Fitting a minibinder to a Rathayibacter 2'-5' RNA ligase family protein

The binder covers a largely nonpolar surface on a 2'-5' RNA ligase family protein from Rathayibacter, formed by an exposed strand, its neighbouring loops and an adjacent helix. The binder has 86 residues and meets this surface with three helices and a long loop. Every structure here, and every gain, loss or tie in binding, is a computational estimate rather than a measurement.

Target sequence: MRSIEVLLDSESEARVRGQWQALEAAGIPSLALHTSESNRPHLTLVAGPELVAPDPGALAPLPDSVDLVAILLFPHAGRFVLAWGVIRSPALEALHARTARLVPGGIETSLPESWTPHISLSRRLRAEHLGQAVPLLGEPFTVGLAGIRFWDGNTRTVTDL

Starting binder: DDDDDDDAVLKFLKSFLKSFKKDSDSDESEEIIKIIFKYYKKSKNNPGMKPLAFVVPNWENLSPKQRKKANKHLKDQLKKIKKFLK

A model of the two together, with the target as the first chain:
């Protein structure tokens, strides 16, 4: 699986990593378990098995920031992805539409009618942990955006865009 | 176990929306629970298919402005869930 992913500025990344760690401290598995340098809080614009990285700078401009207001649960195979939902601002909608146009071959959930922008905190949350996990995320906040990358899961490589 | 997971999800949804609905119609809250639970059940039986989000606002931590934004998100996601359930 390959993806085009927006990264957060350093302060915002540290804050989201703090939420990963709070979940782990409460006994709830989170993305903090992964120590790879590629494991970073991010917003996925498009994912697909055969995506081709566009030229660097081709997806500009990037919104300066996005708002995390809603908390999302994505049910899948009896487990849940726990995430902050991202407000679909006009600038973010424009970036997503541009990405879909320049990077064809996205999976259905990357298509405009099905895309739900989010920043994941836990990927295999058990139903029994729902009541504990959601309150741990605290208040809504704004995160700054700082960069776009191409992730190639087949080779485990990152390319700055 | 599947039945235990279903009960945990339903208990969570009822607890969450009970605290959320102080500002809303009780009939609307029950309809939202039914829609979200139906979506969960369908997604559980189709694990390789199109996972859809359902919105669970963190209501106790929201300001009035943030609650308005979260409620808009919930309504937008419910539209997507209803379309998926058709």
């Amino acid at each position: 699986m390959r993806s085009i992913e927006v990264l957060l500025d350093s302060e915002s990344e540290a804050r989201v990593r703090g939420q990963w760690q709070a979940l782990e401290a409460a006994g709830i598995p989170s993305l903090a378990l992964h120590t790879s340098e590629s494991n970073r809080p991010h917003l996925t614009l498009v994912a697909g098995p055969e995506l081709v990285a566009p030229d660097p700078g081709a997806l500009a401009p990037l919104p300066d920031s996005v708002d995390l207001v809603a908390i999302l649960l994505f049910p899948h195979a009896g487990r849940f992805v726990l995430a902050w939902g991202v407000i679909r601002s006009p600038a973010l909608e424009a970036l997503h539409a541009r990405t879909a146009r320049l990077v064809p071959g996205g999976i259905e959930t990357s298509l405009p009618e099905s895309w739900t922008p989010h920043i994941s905190l836990s990927r295999r949350l058990r139903a029994e942990h729902l009541g504990q996990a959601v309150p741990l995320l605290g208040e809504p906040f704004t995160v700054g955006l700082a960069g776009i990358r191409f992730w190639d899961g087949n080779t485990r490589t990152v390319t700055d865009l | 176990d599947d039945d235990d997971d279903d009960d945990a999800v339903l208990k969570f949804l009822k607890s969450f929306l009970k605290s959320f609905k102080k500002d809303s119609d009780s009939d609307e809250s029950e309809e939202i629970i039914k829609i979200i639970f139906k979506y969960y059940k369908k997604s559980k039986n189709n694990p390789g298919m199109k996972p859809l989000a359902f919105v669970v606002p963190n209501w106790e931590n929201l300001s009035p402005k943030q609650r308005k934004k979260a409620n808009k998100h919930l309504k937008d996601q419910l539209k997507k869930i209803k379309k998926f359930l058709k």

Each round mutates the parent sequence, meaning the best design so far. All mutations are in the binder.

Round 1 tests Y40N in helix 2, where the tyrosine rests against target F80. Computed against the parent sequence, the change is strongly negative for binding. The variant has no reliable docked arrangement, perhaps because a short, polar amide cannot replace an aromatic ring against phenylalanine.

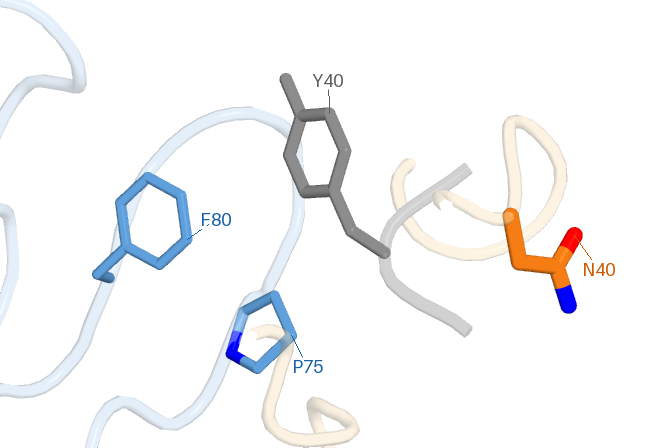
Y40N is overlaid on the parent pose near target P75 and F80, with the old side chain gray, the new one orange and target residues blue. The close-ups each come from a single predicted structure, whose polar contacts are dashed; some don't hold up in repeat predictions, and the text doesn't count them.

Round 2 combines D5L, A53Y and H73D. D5 in helix 1 touches target A127, A53 in the loop lies against target F74 and T116, and H73 in helix 3 meets target A70. Predicted binding by the variant trails far behind that of the parent sequence. Its placement is uncertain. Tyrosine may overfill the space alanine occupied, but the three effects cannot be separated.

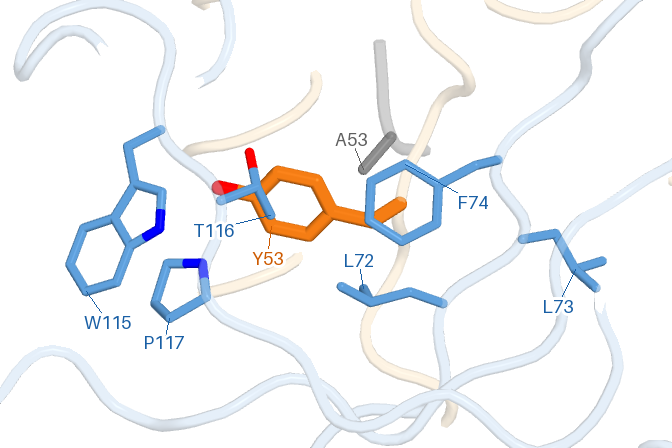
A53Y is overlaid on the parent pose near target L72, F74 and T116.

Round 3 makes F12L in helix 1, where the ring nestles among target L73, L130, G131 and V134. Relative to the parent sequence, the mutation weakens the modelled association. No dependable pose emerges. Leucine is still hydrophobic, so the loss suggests that size and shape also matter here.

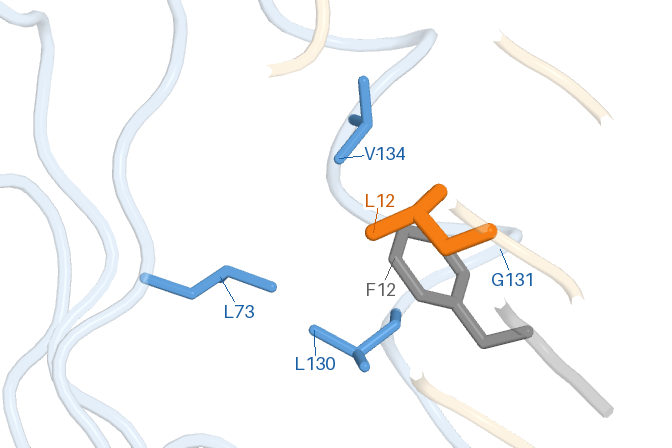
F12L is shown with target L73, L130, G131 and V134.

Round 4 replaces the same ring, in the same hydrophobic patch, through F12M. Under this mutation, predicted affinity drops sharply. The complex is again poorly defined. A flexible methionine, like leucine, probably fails to supply the broad, flat face that can lie over a glycine in a helix.

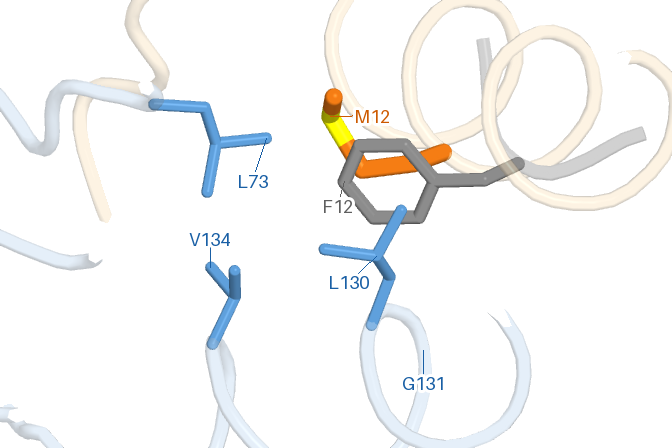
F12M is shown with target L73, L130, G131 and V134.

Round 5 joins F12L to A8S and N58K. A8 touches target A127, while N58 in the loop contacts target I71 and hydrogen-bonds to the backbone of target G138. The computed effect is heavily unfavorable for binding, and no trustworthy pose results. The loss exceeds that of F12L alone, so the polar serine, the long lysine or both may add to the damage.

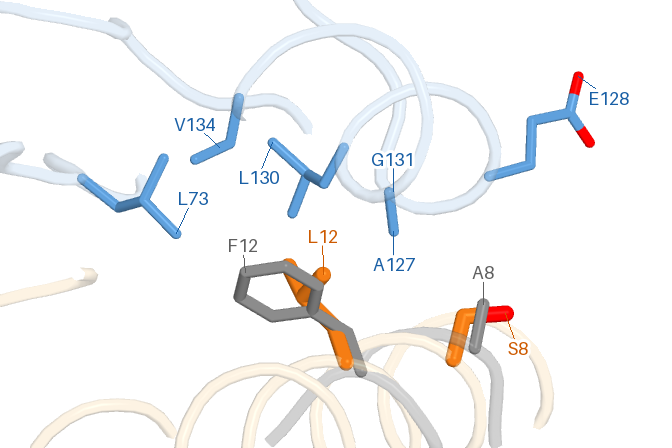
F12L and A8S are shown with target residues including L73, A127, L130 and V134.

Round 6 pairs V9E with K44N. V9 in helix 1 leans on target F80, and K44 in helix 2 only grazes target G78. The variant's predicted binding falls well short of the parent's. Its docking is unresolved. A carboxylate pressed against a nonpolar ring is the likelier cause, although neither mutation is tested alone.

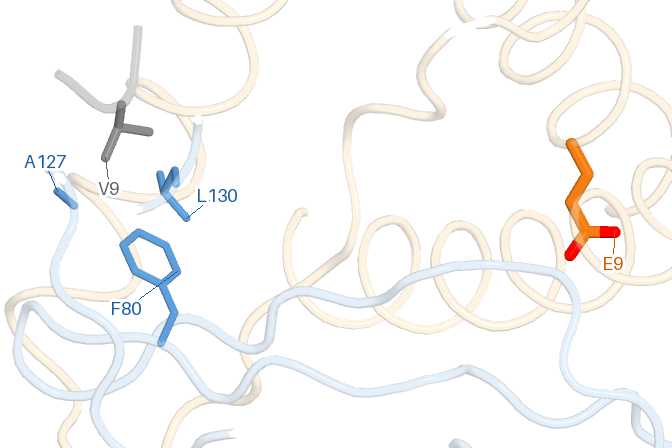
V9E is overlaid on the parent pose near target F80, A127 and L130.

Round 7 tests L52H, at a loop position that only brushes target L73, F74 and P75. Relative to the parent sequence, it greatly strengthens the modelled association, and it is carried forward. Histidine makes the same marginal contacts, so these do not explain the gain. Elsewhere, binder V56 now reaches target V134 and binder Q77 hydrogen-bonds to target T116, which suggests an indirect effect on how the binder settles.

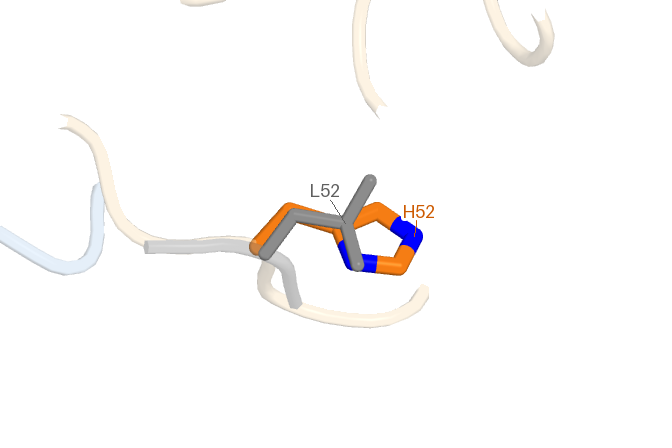
L52H is shown with no target residue near enough to be drawn.

Round 8 combines the loop mutations K50E and N61L. K50 forms a salt bridge with target E108, and N61 lies against target E139. Under the pair, predicted affinity rises steeply, and both enter the parent sequence. E50 sits near the like charge of E108, but touches target T109 and hydrogen-bonds to its backbone. L61 covers target G138 and E139. Binder N58 gains a hydrogen bond to the backbone of target V134, while binder S43 loses one to target A77. The new bonds and nonpolar contact may outweigh the lost salt bridge, though neither mutation can take sole credit.

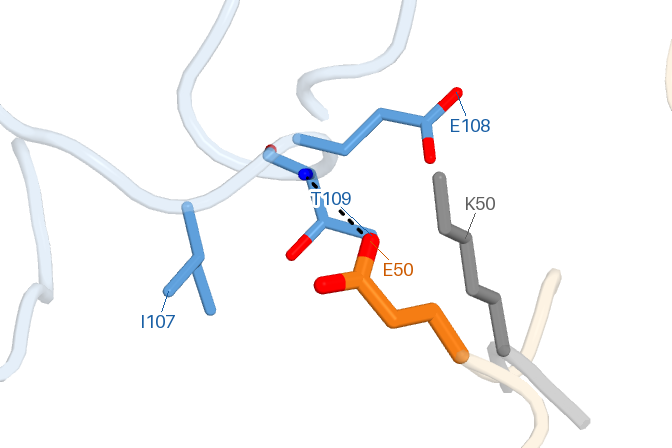
K50E is shown with target I107, E108 and T109.

Round 9 makes E50Q and Q77H. E50 holds the backbone of target T109, and Q77 in helix 3 now only skims target T116. Computed against the parent sequence, the pair is markedly negative for binding. Q50 removes the like-charge pairing and still touches T109, but loses the hydrogen bond. H77 rests on T116, binder S43 regains its bond to target A77, and binder H73 reaches target I87. The lost bond may matter more than these gains, or histidine may suit position 77 poorly.

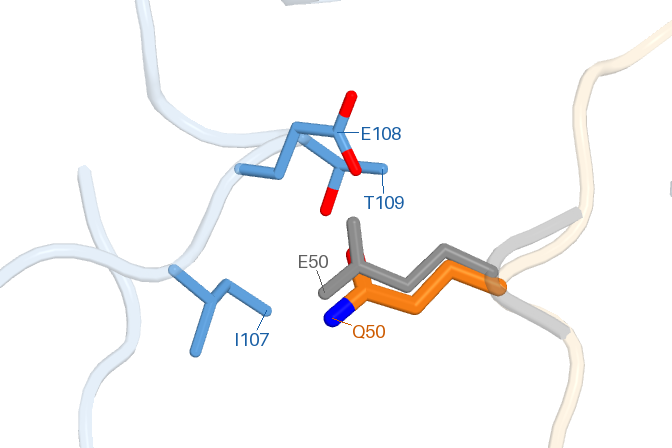
E50Q is shown with target I107, E108 and T109.

Round 10 combines F12H, in the patch around target L130 and V134, with Q77K, at the fringe of target T116. Predicted binding by the variant lags far behind the parent's. The binder shifts: H12 leaves the patch for target A127 and E128, binder D5 and A8 lose A127, and K77 bonds to the backbone of target S114. A new salt bridge from binder D4 to target R126 does not rescue it. Histidine is plausibly too small and polar for the patch, although Q77K may contribute.

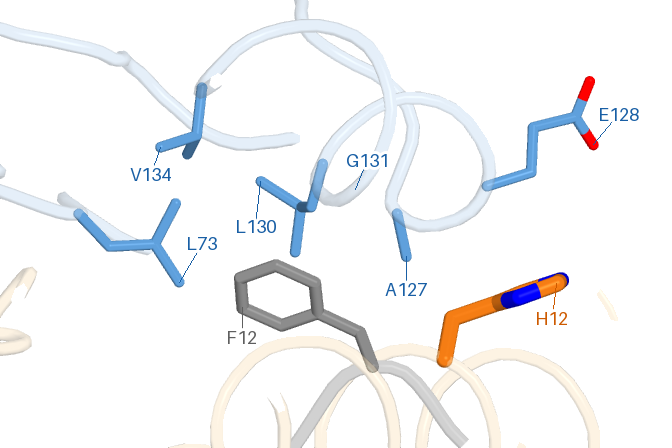
F12H is shown with target L73, A127, E128, L130, G131 and V134.

Round 11 tests P51Y and N58G in the loop. P51 sits on target F74, while N58 touches target V134 and bonds to the backbones of V134 and G138. Relative to the parent sequence, the pair severely weakens the modelled association, leaving no credible pose. Losing proline and introducing glycine could both loosen the loop, and glycine has no side chain to form hydrogen bonds.

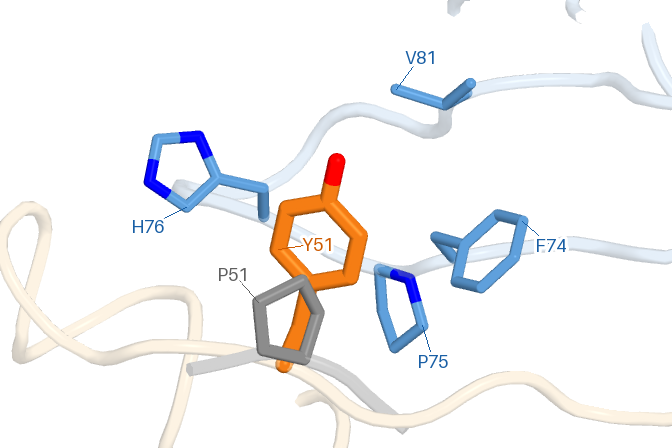
P51Y is shown with target F74, P75, H76 and V81.

Round 12 makes S43Y and L61F. S43 in helix 2 touches target P75, and L61 lies over target G138 and E139. Under these mutations, computed affinity falls a long way. The binder cannot be placed with confidence. Both changes introduce aromatic bulk, and either could crowd a close contact.

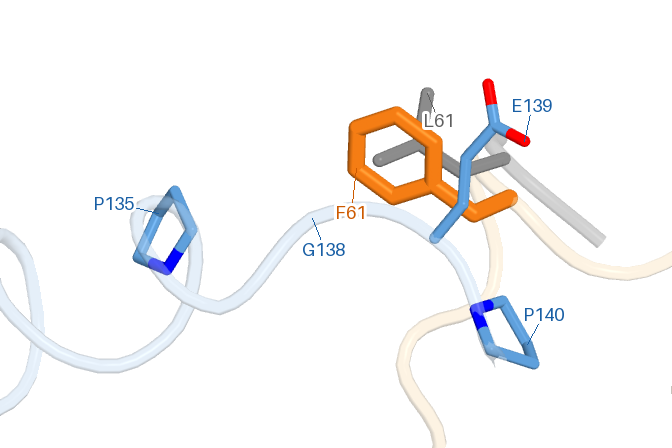
L61F is shown with target P135, G138, E139 and P140.

Round 13 combines A8I, M49P and F54I. A8 touches target A127, and M49 in the loop scarcely reaches target H76. F54 contacts target L73, P75 and F80 and pairs its backbone with that of L73. The computed effect is positive for binding, and all three are kept. I8 spans target A127 and E128, P49 settles on H76, and I54 retains the backbone bond and the P75 contact. Binder S43 and E50 gain backbone bonds to target A77 and P75 respectively, while E50 withdraws from target E108 and stops packing against T109. Proline may stiffen the loop, and β-branched isoleucine favors an extended backbone, but their individual contributions are unknown.

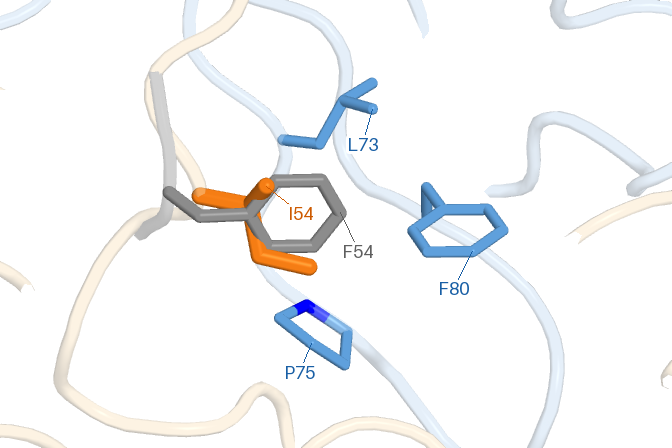
F54I is shown with target L73, P75 and F80.

Round 14 tests N46V, V55Y and V56F in the loop. N46 grazes target A77 and V55 rests on target L72. V56 contacts target I71, L73 and V134 and pairs its backbone with that of I71. The variant's predicted binding is far below the parent's. V46 makes no lasting contact, Y55 adds target A70, and F56 keeps its strand contacts but loses V134. Binder P47, E50 and N58 lose hydrogen bonds to the backbones of target H76, P75 and V134, suggesting that the larger rings may displace the loop.

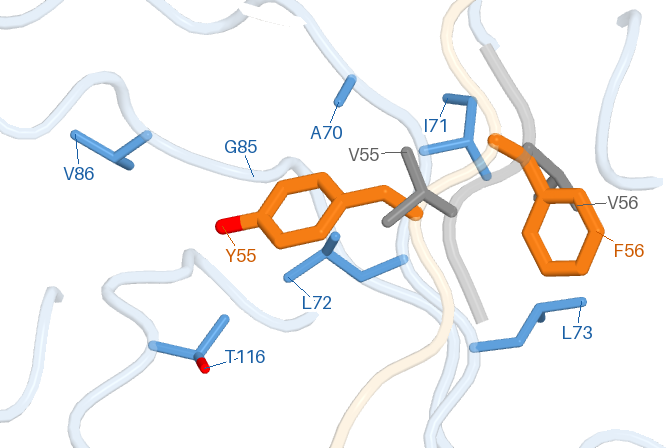
V55Y and V56F are shown with target residues including A70, I71, L72 and L73.

Round 15 combines F20M, G48Q and K69E. F20 in helix 1 has no persistent target contact, G48 in the loop brushes target P75 and H76, and K69 in helix 3 leans on target I87. Relative to the parent sequence, the modelled association is essentially unchanged, and the mutations are not kept. Contacts at all three positions stay the same. Glutamate, like lysine, can probably lay its methylene groups against I87.

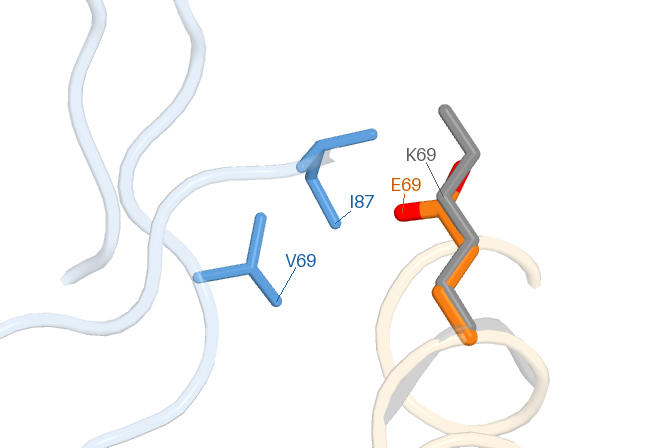
K69E is shown with target V69 and I87.

The best design is therefore the product of round 13, carrying A8I, M49P, K50E, L52H, F54I and N61L. Its interface is modelled with confidence, and it is predicted to bind far better than the starting binder.

Final binder: DDDDDDDIVLKFLKSFLKSFKKDSDSDESEEIIKIIFKYYKKSKNNPGPEPHAIVVPNWELLSPKQRKKANKHLKDQLKKIKKFLK

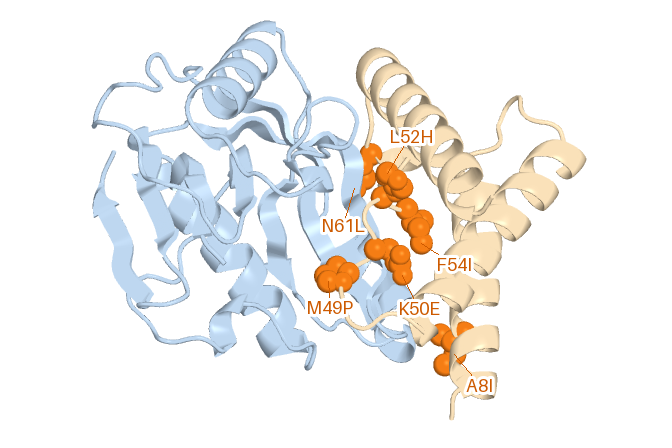
The final complex shows the target in pale blue, the binder in pale orange and the side chains changed from the start as orange spheres.

The predictions favor a binder that grips nonpolar patches while pairing its loop with the target's exposed strand. The best-supported side chains are phenylalanine at binder position 12, among target L73, L130, G131 and V134, and tyrosine at 40, against target F80. Histidine at 52 also helps, apparently indirectly.

Evidence from combined mutations is less certain. It favors compact, branched side chains at binder positions 54 to 56, with backbone bonds to target L73 and I71, and hydrophobic ones at 8, 9 and 61. It also supports prolines at 49 and 51, glutamate at 50, and asparagine at 58 to engage the backbones of target V134 and G138.

The predictions disfavor replacing F12 or Y40 with smaller or more polar residues and, more tentatively, placing charge against target F80 or adding aromatic bulk at binder positions 43, 51, 53, 55, 56 and 61. Here, preserving the loop's fit appears to count for more than keeping an exposed salt bridge.